Student: The target is a BlaI/MecI/CopY family transcriptional regulator from the Terrabacteria group, possibly a single domain of it. Its sequence: MRKPGSVRIFKLDGRGVGRVLGSLETEVMEEVWRQRETTIRRVWEAIRRRRRLSFNTVMTVMNRLATKGFLIRRGPSGRYRFQARESREVFLAGVSRAIATGLVKDFGDYAVAQFVAALREVDPAKLEALRQTVAETRIGSSARKPSAR
The binder is a 72-residue minibinder with three helices. Its starting sequence: MKEYQKKLEEFKELREKMKKGEITAKDKEAIERYIELADELEDYLDEMSKDELIELLDGIIFLFFFLKANNN

Backbone model:
């Protein structure tokens, strides 16, 4: 039997989408979306305030993201500029579509029912707090909707 | 046209606005309407096609990512 959780947040395999990113790759993409057109050095400077990592690590990740098609790299060697191929929202829409397609394929309406149930656990106060905070969000926040019958 | 299909179309329209930046995480009323639509659509799951089920589930997962991503 296929596992219902074979797809994990930000760790989808390459089954036709290939849009799931690891933790560092996600931080890099967030910085590139924030800075728009940027450089390896500017991204590294922003991330090193929160994580210990070398310039070469960020360089390797950004070049790999460009090879995978998530970033567009332009300019001459030694002076490369990077920007994201897709807006943040379009990228996230692709990730959500891939997850939903896989879950419905494997579990049909059972998967949908489970996620609607999880959505009912979403607390309006927590929704407000999420708009105001940068803390990581996990699926499983409370929902307040009454029922599924 | 079935009643739930109108709700699903509204759900899709709100998602398109989120994708375009016309609705943000700060638009409390729009986000609450979106959640309400998803909850109402649960009553119709056994009538939905596979594509409609994907559309609904996609929208729910998108909202979780949308809220998380807008907060860093």
């Amino acid at each position: 039997m296929r596992k219902p959780g074979s797809v994990r947040i930000f760790k989808l395999d390459g089954r036709g989408v290939g849009r799931v990113l690891g933790s560092l790759e996600t931080e890099v993409m967030e910085e590139v979306w924030r800075q728009r057109e940027t450089t390896i050095r500017r991204v590294w400077e922003a991330i090193r305030r929160r994580r210990r990592l070398s310039f070469n690590t960020v360089m390797t990740v950004m070049n790999r993201l460009a090879t995978k098609g998530f970033l567009i790299r332009r300019g001459p060697s030694g002076r490369y500029r990077f920007q994201a191929r897709e807006s943040r929202e379009v990228f996230l829409a692709g990730v959500s579509r891939a997850i939903a397609t896989g879950l419905v394929k494997d579990f049909g309406d059972y998967a949908v029912a489970q996620f609607v149930a999880a959505l009912r656990e979403v607390d309006p106060a927590k929704l407000e707090a999420l708009r105001q905070t940068v803390a990581e969000t996990r699926i499983g926040s409370s929902a307040r909707k009454p029922s599924a019958r | 046209m079935k009643e739930y299909q109108k709700k699903l179309e509204e759900f899709k329209e709100l998602r398109e606005k989120m994708k375009k930046g016309e609705i943000t995480a700060k638009d409390k009323e729009a986000i609450e309407r979106y959640i309400e639509l998803a909850d109402e659509l649960e009553d119709y799951l056994d009538e939905m096609s596979k594509d409609e089920l994907i559309e609904l589930l996609d929208g729910i997962i998108f909202l979780f990512f949308f809220l998380k991503a807008n907060n860093n």
Where do the two meet?

Tutor: Mostly on helical stretches of the target, Arg88 to Val104, Asp109 to Arg120 and Leu127 to Val134, plus Val122 in a loop. Nonpolar residues such as Leu92, Ile99, Val112 and Phe115 share this surface with arginines, notably Arg97 and Arg120. The binder's helix 3 makes most of the contacts, and helix 2 adds others. Everything here, structures and binding effects alike, is inferred by computation, not observed in an experiment.

Student: Is the candidate with Met18Leu, Glu36Thr, Ile61Ala and Asn71Gln predicted to be favourable for binding? In the starting design, Ile61 on helix 3 sits against the target's Ser96, Ile99, Ala100 and Phe115. Asn71, near that helix's end, meets Leu130 and Thr133, Met18 only grazes Glu89, and Glu36 touches nothing steadily.

Tutor: No, unfavourable, and by a large predicted margin, so the starting design remains the running best. The model can't place this binder reliably, which leaves no new contacts to read. Ile61Ala may contribute, since alanine offers far less nonpolar surface, but the four changes can't be separated.

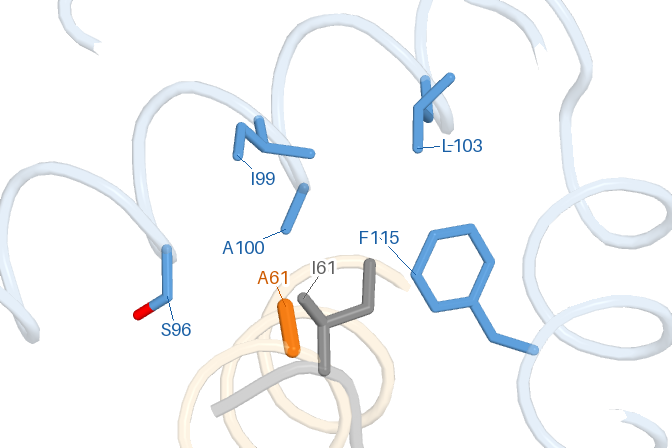
Close-up of Ile61Ala with the target's Ser96, Ile99, Ala100, Leu103 and Phe115; the old side chain is gray, the new one orange and the target's residues blue. In every panel, a dashed line is a polar contact in that particular model; the text follows the consensus of the predictions, so the two can differ.

Student: Is the target predicted to be bound less tightly after Leu57Tyr and Asn71Tyr? Leu57, mid-helix 3, is surrounded by the target's Ala100, Leu103, Val104, Val112 and Phe115, while Asn71 rests on Leu130 and Thr133.

Tutor: Yes, far less tightly, according to the prediction, and neither change is kept. Again no trustworthy placement emerges. Tyrosine is bulkier than leucine and brings a polar hydroxyl to a nonpolar setting, a likely problem at 57, though Asn71Tyr came along with it.

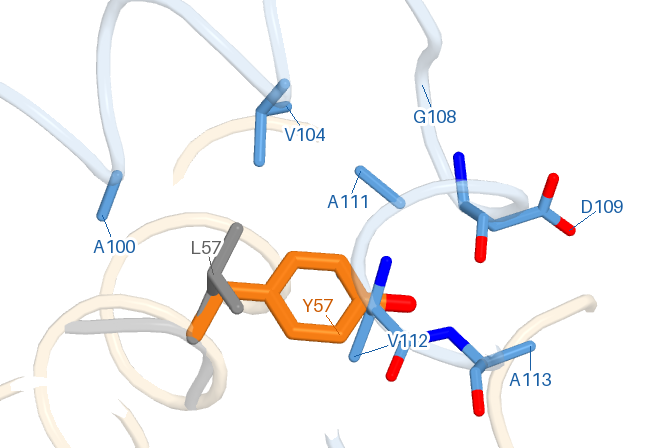
Close-up of Leu57Tyr, laid onto the earlier design's pose, with the target's Ala100, Val104, Gly108, Asp109, Ala111, Val112 and Ala113.

Student: Tell me whether Lys19Leu, Ala25Val, Phe65Tyr and Asn70Lys together are predicted to affect how the binder binds. Lys19 on helix 1 lies on the target's Ala93, and Phe65 on helix 3 covers Leu92, Val95, Ser96 and Ile99. Asn70 brushes Arg88, and Ala25, in a loop, has no steady contact.

Tutor: They don't appear to: predicted binding is about the same, and the running best stays as it was. Tyr65 keeps all four of Phe65's contacts, perhaps because it keeps the aromatic ring. Leu19 moves to the target's Glu89, Val25 still touches nothing steadily, and Lys70 loses the light contact.

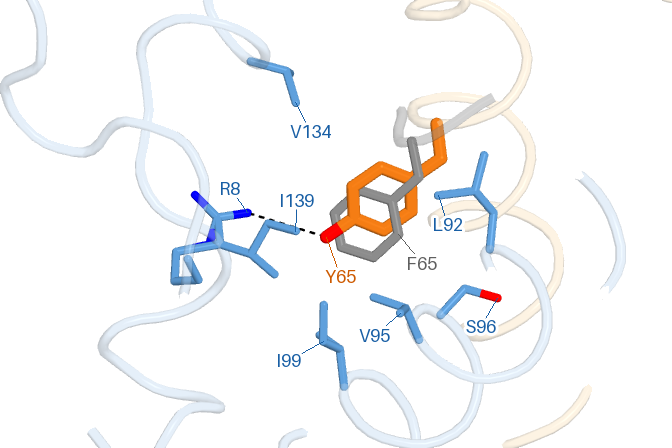
Close-up of Phe65Tyr with the target's Arg8, Leu92, Val95, Ser96, Ile99, Val134 and Ile139.

Student: Does the set Ile31Val, Asp39Leu, Ile61Arg and Phe62His improve predicted binding, or is it a liability? On helix 2, Ile31 grazes the target's Leu127 and Asp39 forms a salt bridge with Arg120. On helix 3, Ile61 has the contacts described earlier, and Phe62 covers Leu92 and Ala93.

Tutor: It's a liability, with a large predicted loss, so all four are dropped. The binder's position can't be modelled with confidence. Arg61 would put a charge among largely nonpolar neighbours, a probable cost, but the other three changes may share the blame.

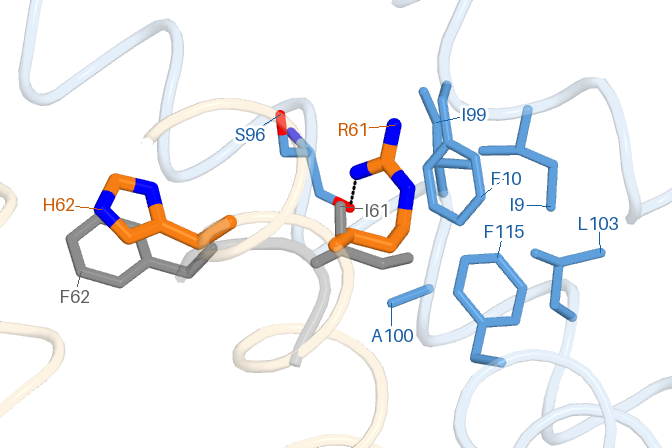
Close-up of Ile61Arg and Phe62His with the target's Ile9, Phe10, Ser96, Ile99, Ala100, Leu103 and Phe115.

Student: With respect to the target, is the variant with Ile35Ala, Glu42Gln, Asp43Glu and Leu67Phe predicted to improve on the running best? Ile35 on helix 2 sits on Leu119. Glu42, farther along, lies on Val116 and pairs with Arg120's charge. Asp43 has no steady contact, and Leu67 on helix 3 meets Leu130.

Tutor: No, it's a long step backward in the predictions, and the running best is unchanged. The modelled complex is too uncertain to show what replaces those contacts. One plausible cost is at 42, where glutamine is neutral and can't form the salt bridge with the target's Arg120. The set doesn't isolate it.

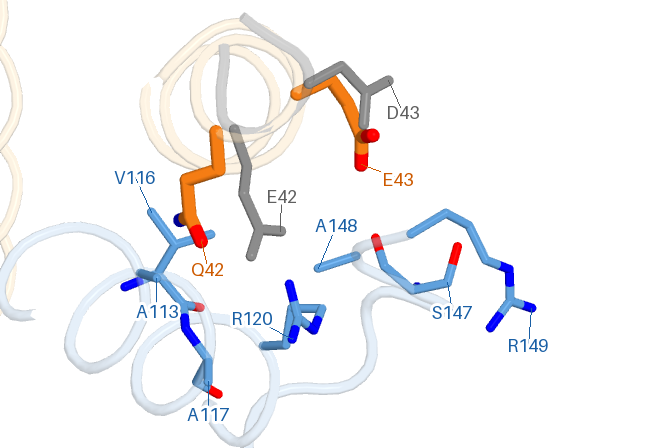
Close-up of Glu42Gln and Asp43Glu, laid onto the earlier design's pose, with the target's Ala113, Val116, Ala117, Arg120, Ser147, Ala148 and Arg149.

Student: Is the combination Lys26Gln, Leu53Met, Leu57Met and Phe64Tyr predicted to be a favourable one for binding? Leu53 starts helix 3's contacts, on the target's Val104, Asp109 and Val112. Leu57 follows in its nonpolar surroundings, and Phe64 lies on Leu119 and Val122. Lys26, in a loop, just reaches Arg131.

Tutor: Unfavourable, with a large drop predicted, so none of it goes forward. The model finds no dependable arrangement. Methionine is nonpolar too, but longer and more flexible than leucine, so it may fill these two places less well. Lys26Gln and Phe64Tyr could matter as well.

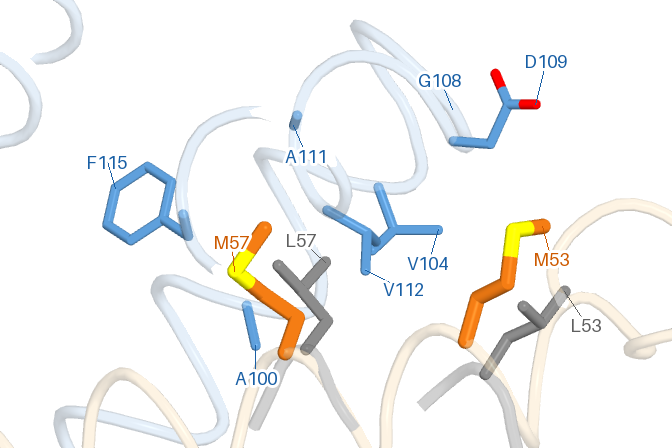
Close-up of Leu57Met and Leu53Met with the target's Ala100, Val104, Gly108, Asp109, Ala111, Val112 and Phe115.

Student: Is the target expected to be held less tightly after Ile35Phe, Leu56Phe, Asp58Tyr and Ala69Ile? Ile35 sits on Leu119 and Leu56 on Val112. On the same helix as Leu56, Asp58 has a salt bridge with Arg97 and hydrogen bonds to Ser96 and to Arg97's backbone. Ala69's own backbone bonds to Arg88.

Tutor: Yes, less tightly, by a plain predicted margin, and the running best stands. The binder shifts. Phe35 loses its contact, Phe56 moves to Val116, Tyr58 lies on Ala93, Ser96 and Arg97, and Ile69 covers Arg88 and Leu92. Lys50 gains Val104, but Leu45 loses Val112, Leu57 loses Val104 and Ile60 loses Phe115. The added bulk may be what pushes the binder out of place, though no single change can be singled out.

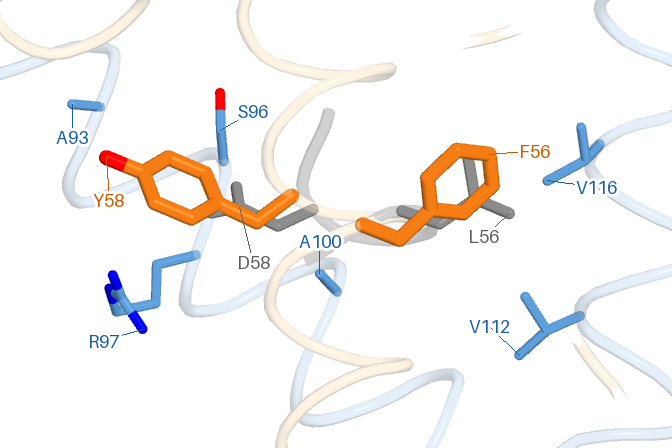
Close-up of Asp58Tyr and Leu56Phe with the target's Ala93, Ser96, Arg97, Ala100, Val112 and Val116.

Student: Tell me whether Leu45Trp, Phe64Leu, Lys68Thr and Ala69Ile are predicted to affect how the binder binds. Leu45 on helix 2 nestles against the target's Val112 and Ala113. Phe64 covers Leu119 and Val122, Ala69 has its backbone bond to Arg88, and Lys68 has no steady contact.

Tutor: They seem to: predicted binding weakens greatly, and the four are set aside. The pose shifts, Trp45 ends up on Asp109, and residues 64, 68 and 69 have no steady contact. Leu53 also loses Val104. Tryptophan may simply be too large for leucine's place at 45, but Phe64Leu and Ala69Ile cost contacts too.

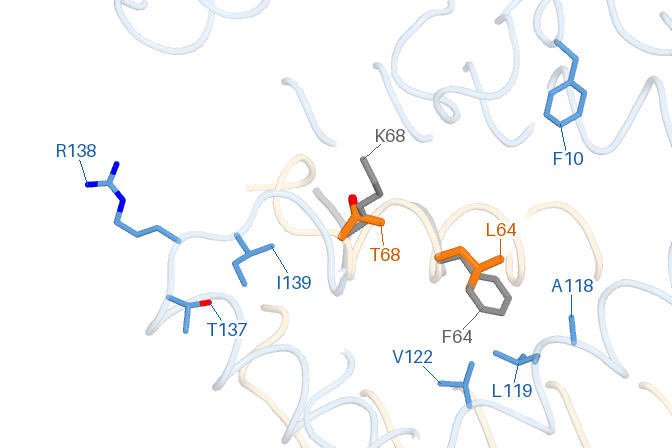
Close-up of Phe64Leu and Lys68Thr with the target's Phe10, Ala118, Leu119, Val122, Thr137, Arg138 and Ile139.

Student: Do Leu53Ile, Leu63Glu, Phe65Arg and Asn71Phe improve predicted binding, or are they a liability? All are on helix 3. Leu53 meets Val104, Asp109 and Val112, Leu63 skims Leu119, Phe65 covers Leu92, Val95, Ser96 and Ile99, and Asn71 touches Leu130 and Thr133.

Tutor: A liability, and a large one by the model's estimate, so the running best remains. There is no reliable pose to compare. Swapping Phe65's nonpolar ring for a charged arginine is a likely contributor, but the group doesn't isolate it.

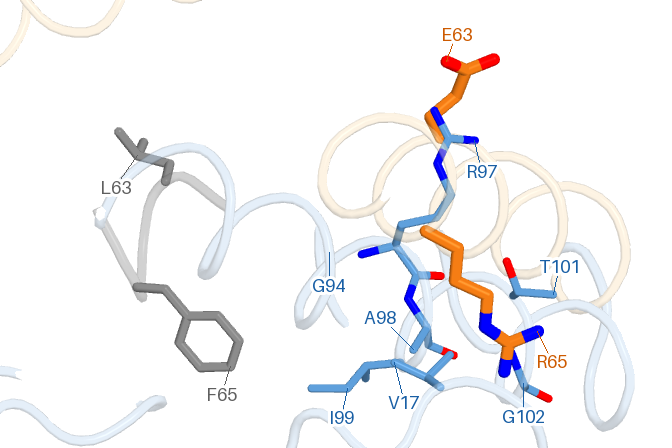
Close-up of Phe65Arg and Leu63Glu, laid onto the earlier design's pose, with the target's Val17, Gly94, Arg97, Ala98, Ile99, Thr101 and Gly102.

Student: Is a candidate with just Ile61Thr and Asn72His expected to improve on the running best? Ile61 still has Ser96, Ile99, Ala100 and Phe115, and Asn72, at the chain's end, touches nothing steadily.

Tutor: No, a step backward of plain size in the predictions, so neither is adopted. Thr61 keeps only Ser96, and neighbouring Phe62 loses Leu92. His72 makes no steady contact either, which points to position 61. Threonine is smaller and more polar than isoleucine, so it probably suits Ile99 and Phe115 less.

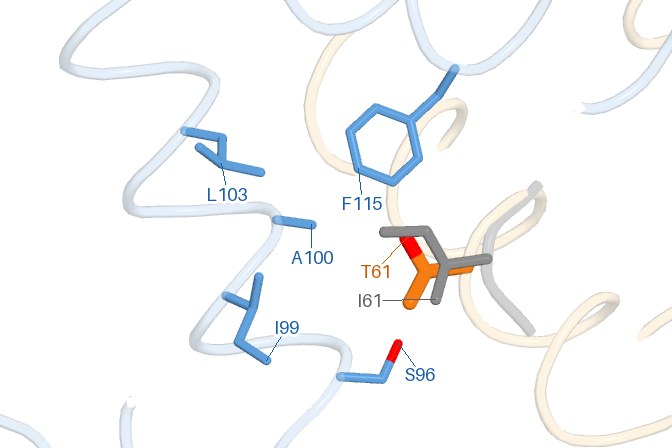
Close-up of Ile61Thr with the target's Ser96, Ile99, Ala100, Leu103 and Phe115.

Student: Is Met18Tyr with Asn71Ile predicted to be a favourable change for binding the target? Met18 barely reaches Glu89, and Asn71 rests on Leu130 and Thr133.

Tutor: Neutral, neither favourable nor harmful as far as the model can tell, and the running best is kept. Neither new residue has a steady contact. The contacts Asn71 gave up may therefore count for little, unless Tyr18 offsets their loss.

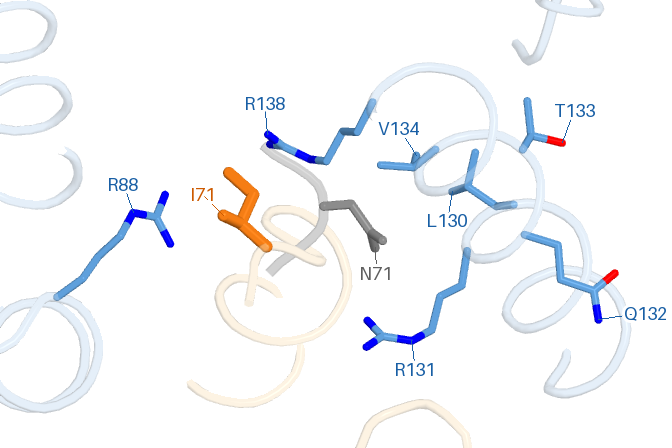
Close-up of Asn71Ile with the target's Arg88, Leu130, Arg131, Gln132, Thr133, Val134 and Arg138.

Student: Is binding predicted to be less tight after Glu36Asp, Glu42Tyr, Leu56Phe and Leu67Val? Glu42 has its salt bridge with the target's Arg120 and its contact with Val116. Leu56 sits on Val112, Leu67 on Leu130, and Glu36 on nothing steady.

Tutor: Yes, much less tight by prediction, and the running best doesn't change. The binder can't be positioned confidently. Tyrosine at 42 lacks the negative charge that pairs with Arg120, a reasonable suspect, though Leu56Phe and Leu67Val also alter contact residues.

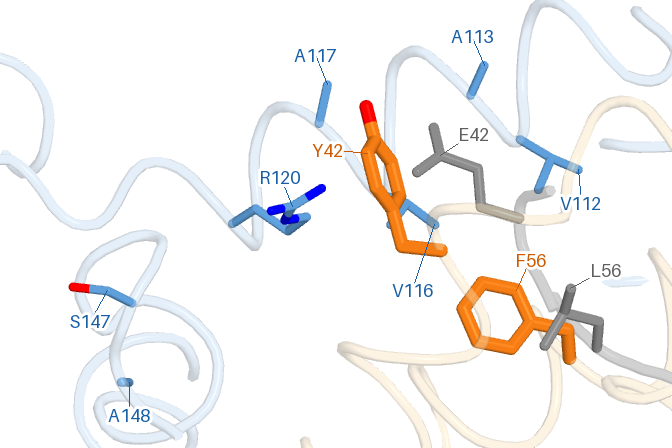
Close-up of Glu42Tyr and Leu56Phe with the target's Val112, Ala113, Val116, Ala117, Arg120, Ser147 and Ala148.

Student: Tell me whether Lys19Ile and Asp39Glu are predicted to affect how the binder binds. Lys19 lies on the target's Ala93, and Asp39 pairs with Arg120.

Tutor: They seem to: predicted binding improves, and both changes join the running best. Ile19 now covers Val90 as well as Ala93, and Arg15's side chain gains a hydrogen bond to Ala93's backbone. Glu39 only grazes Val116 and Arg120. A nonpolar side chain probably suits Val90 and Ala93 better than lysine does, but the pair was tried together.

Student: From that new running best, do Ile19Leu, Glu32Leu, Glu55Asn and Phe62Ile improve predicted binding, or are they a liability? Ile19 covers Val90 and Ala93, Glu32 on helix 2 grazes Pro124, Glu55 on helix 3 has a salt bridge with Arg97, and Phe62 lies on Leu92 and Ala93.

Tutor: Neither; the set is predicted to be about neutral and isn't carried forward. The pose shifts. Leu19 lies on Glu89 and Ala93, Leu32 gains Leu130, Arg131 and Val134, Asn55 hydrogen-bonds to Arg97, and Ile62 meets Ser96. Asp58's backbone bonds to Ser96 and Leu63 reaches Leu119, but Arg15 loses its bond and Phe65 loses Ile99. Gains and losses may roughly cancel.

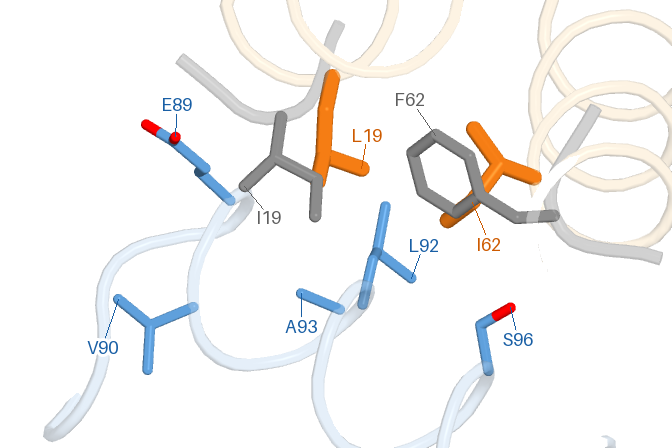
Close-up of Ile19Leu and Phe62Ile with the target's Glu89, Val90, Leu92, Ala93 and Ser96.

Student: Is the variant with Lys26Glu, Asp58Ala, Phe65Leu and Phe66Trp predicted to be an improvement on the running best? Asp58 has its salt bridge and hydrogen bonds at Ser96 and Arg97. Phe65 now covers Val95, Ser96 and Ile99, while Lys26 and Phe66 have no steady contact.

Tutor: Yes, an improvement in the predictions, and all four changes are carried forward. Ala58 still lies on Arg97, Leu65 is left with Leu92, Glu26 grazes Arg131, and Trp66 grazes Glu89 and Leu92. Glu39 now rests on Arg120 and Phe62's backbone bonds to Ser96, while Arg15's bond to Ala93 goes. Counting contacts doesn't explain the gain, because Asp58 and Phe65 both gave some up.

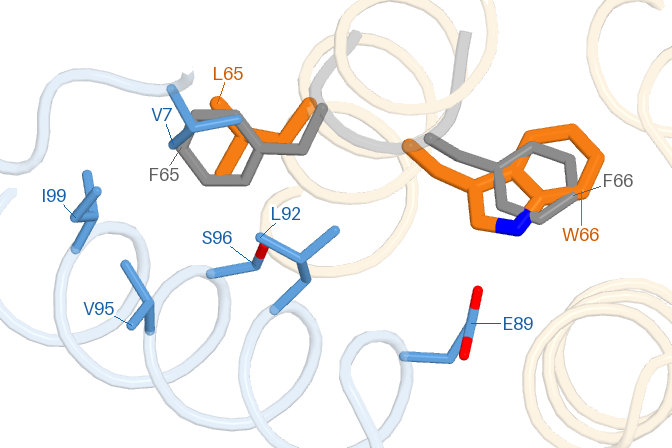
Close-up of Phe65Leu and Phe66Trp with the target's Val7, Glu89, Leu92, Val95, Ser96 and Ile99.

Student: Building on that, are Glu39Pro and Leu56Tyr predicted to be favourable for binding? Glu39, within helix 2, lies on Arg120, and Leu56 sits on Val112.

Tutor: Unfavourable, with a large predicted loss, so the running best holds. Pro39 has no steady contact and Tyr56 just grazes Val116. The pose shifts, and Ile35 loses Leu119, Leu57 loses Val104 and Ala58 loses Arg97. Proline tends to disrupt helices, which could explain much of this, though Leu56Tyr may add to it.

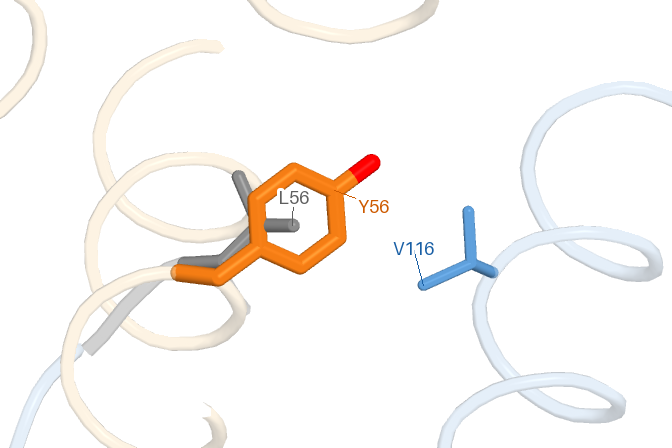
Close-up of Leu56Tyr, with the old binder laid onto the new pose, and the target's Val116.

Student: Is the target predicted to be bound less tightly after Ile35Met and Glu39Arg? Ile35 sits on Leu119, and Glu39 on Arg120.

Tutor: No, about equally tightly by prediction, so the running best is retained. Met35 keeps Leu119 and adds Val122, Arg39 still lies on Arg120, and Phe64 gains Phe115. Methionine is nonpolar like isoleucine, which fits the small effect. Since arginine at 39 has the same charge as Arg120, opposite charge there doesn't look essential.

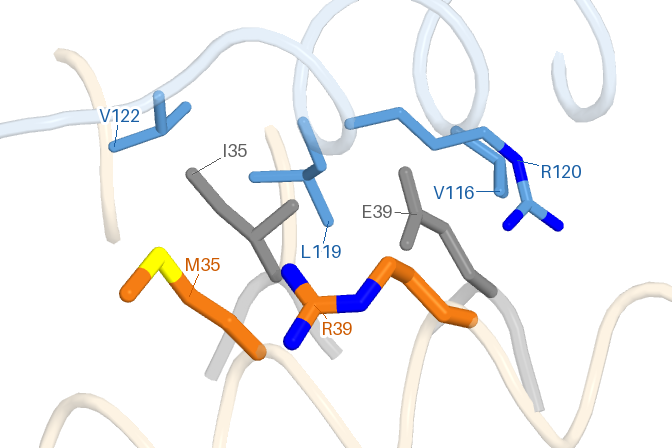
Close-up of Glu39Arg and Ile35Met with the target's Val116, Leu119, Arg120 and Val122.

Student: Tell me whether Ala25Met, Glu39Ile, Ala58Ile and Ile61Trp are predicted to affect how the binder binds. Ala25 grazes Arg131, Glu39 rests on Arg120, Ala58 on Arg97, and Ile61 on Ser96, Ile99, Ala100 and Phe115.

Tutor: They seem to: predicted binding weakens greatly, and none is kept. The model has no firm placement to offer. Tryptophan is much larger than isoleucine and may not fit at 61, but three other changes came with it.

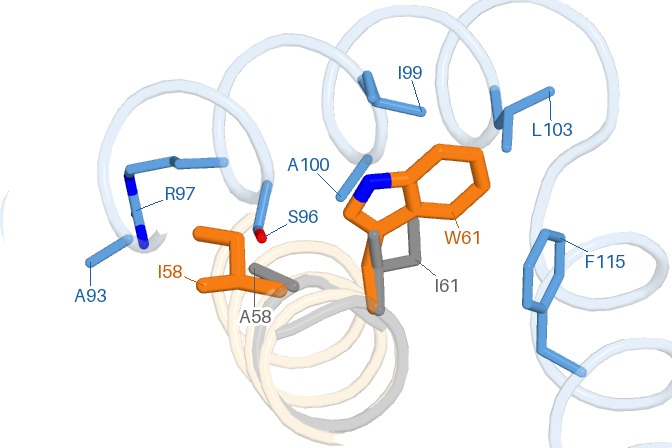
Close-up of Ile61Trp and Ala58Ile, laid onto the earlier design's pose, with the target's Ala93, Ser96, Arg97, Ile99, Ala100, Leu103 and Phe115.

Student: Do Glu26Ile, Leu53Ser, Glu55Phe and Asn72Gln improve predicted binding, or are they a liability? Glu26 grazes Arg131, Leu53 packs against Val104, Asp109 and Val112, Glu55 has its salt bridge with Arg97, and Asn72 has no steady contact.

Tutor: A liability of plain size in the predictions, and the running best stays. Ser53 only skims its three former partners, Phe55 loses Arg97, Ile26 still grazes Arg131, and Gln72 touches nothing steadily. Ile54 gains Ala100 and Phe64 gains Phe115, but Leu45 loses Ala113 and Asp46 now sits near Asp109, a like charge. Serine's small, polar side chain is a likely cost at 53, though not an isolated one.

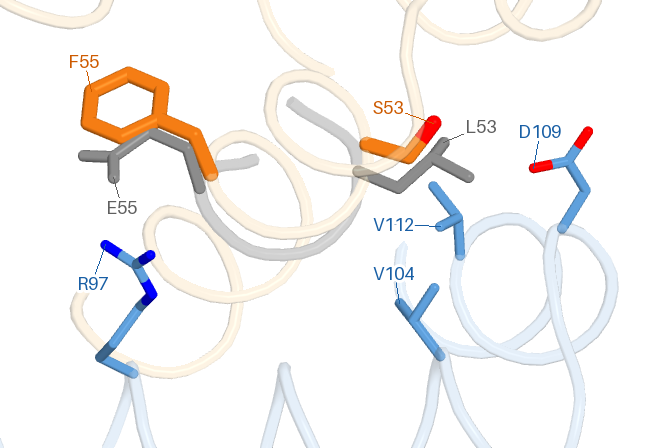
Close-up of Leu53Ser and Glu55Phe with the target's Arg97, Val104, Asp109 and Val112.

Student: Which design is the overall best, then?

Tutor: The one carrying Lys19Ile, Lys26Glu, Asp39Glu, Asp58Ala, Phe65Leu and Phe66Trp. It is predicted to be far better than the start, with a confidently modelled interface, though whether it really binds is unknown. Its sequence: MKEYQKKLEEFKELREKMIKGEITAEDKEAIERYIELAEELEDYLDEMSKDELIELLAGIIFLFLWLKANNN

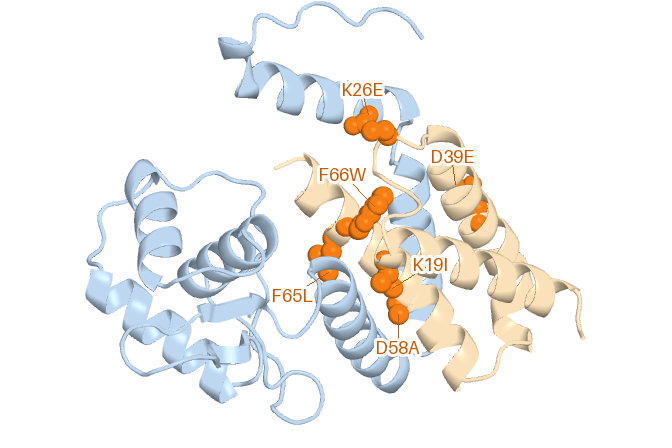
The whole final complex, with the target in pale blue, the binder in pale orange and the side chains that differ from the start as orange spheres.

Student: What does this target want from a binder?

Tutor: The predictions favor a nonpolar core on helix 3. Leu53, Leu56, Leu57 and Ile61 face Ala100, Val104, Val112 and Phe115, and every candidate that replaced one of them fared worse. Ile61 has the clearest case, because threonine there came with only one other change, at a residue without steady contacts. Keep these side chains nonpolar and close to their present size; polar, charged or much bulkier ones are best avoided.

Around that core there is more room. Position 65 appears in level or better candidates as tyrosine or leucine, but arginine came with a large loss. Position 35 seems to accept methionine, while alanine and phenylalanine appeared only in weaker sets. At 19, a nonpolar residue suits Val90 and Ala93, with isoleucine in the improved design.

For charge, the predictions favor keeping Glu42 opposite Arg120, since both sets that neutralized it lost heavily. Glu55 opposite Arg97 is a sensible default, although asparagine appeared in a level set. Position 39 tolerates glutamate or arginine, but leucine, isoleucine and proline came with large losses. Alanine at 58 belongs to the best design, whereas tyrosine and isoleucine there appeared in weaker ones. Most of these changes were tested in groups, so outside Ile61 they are leads to test singly, not settled rules.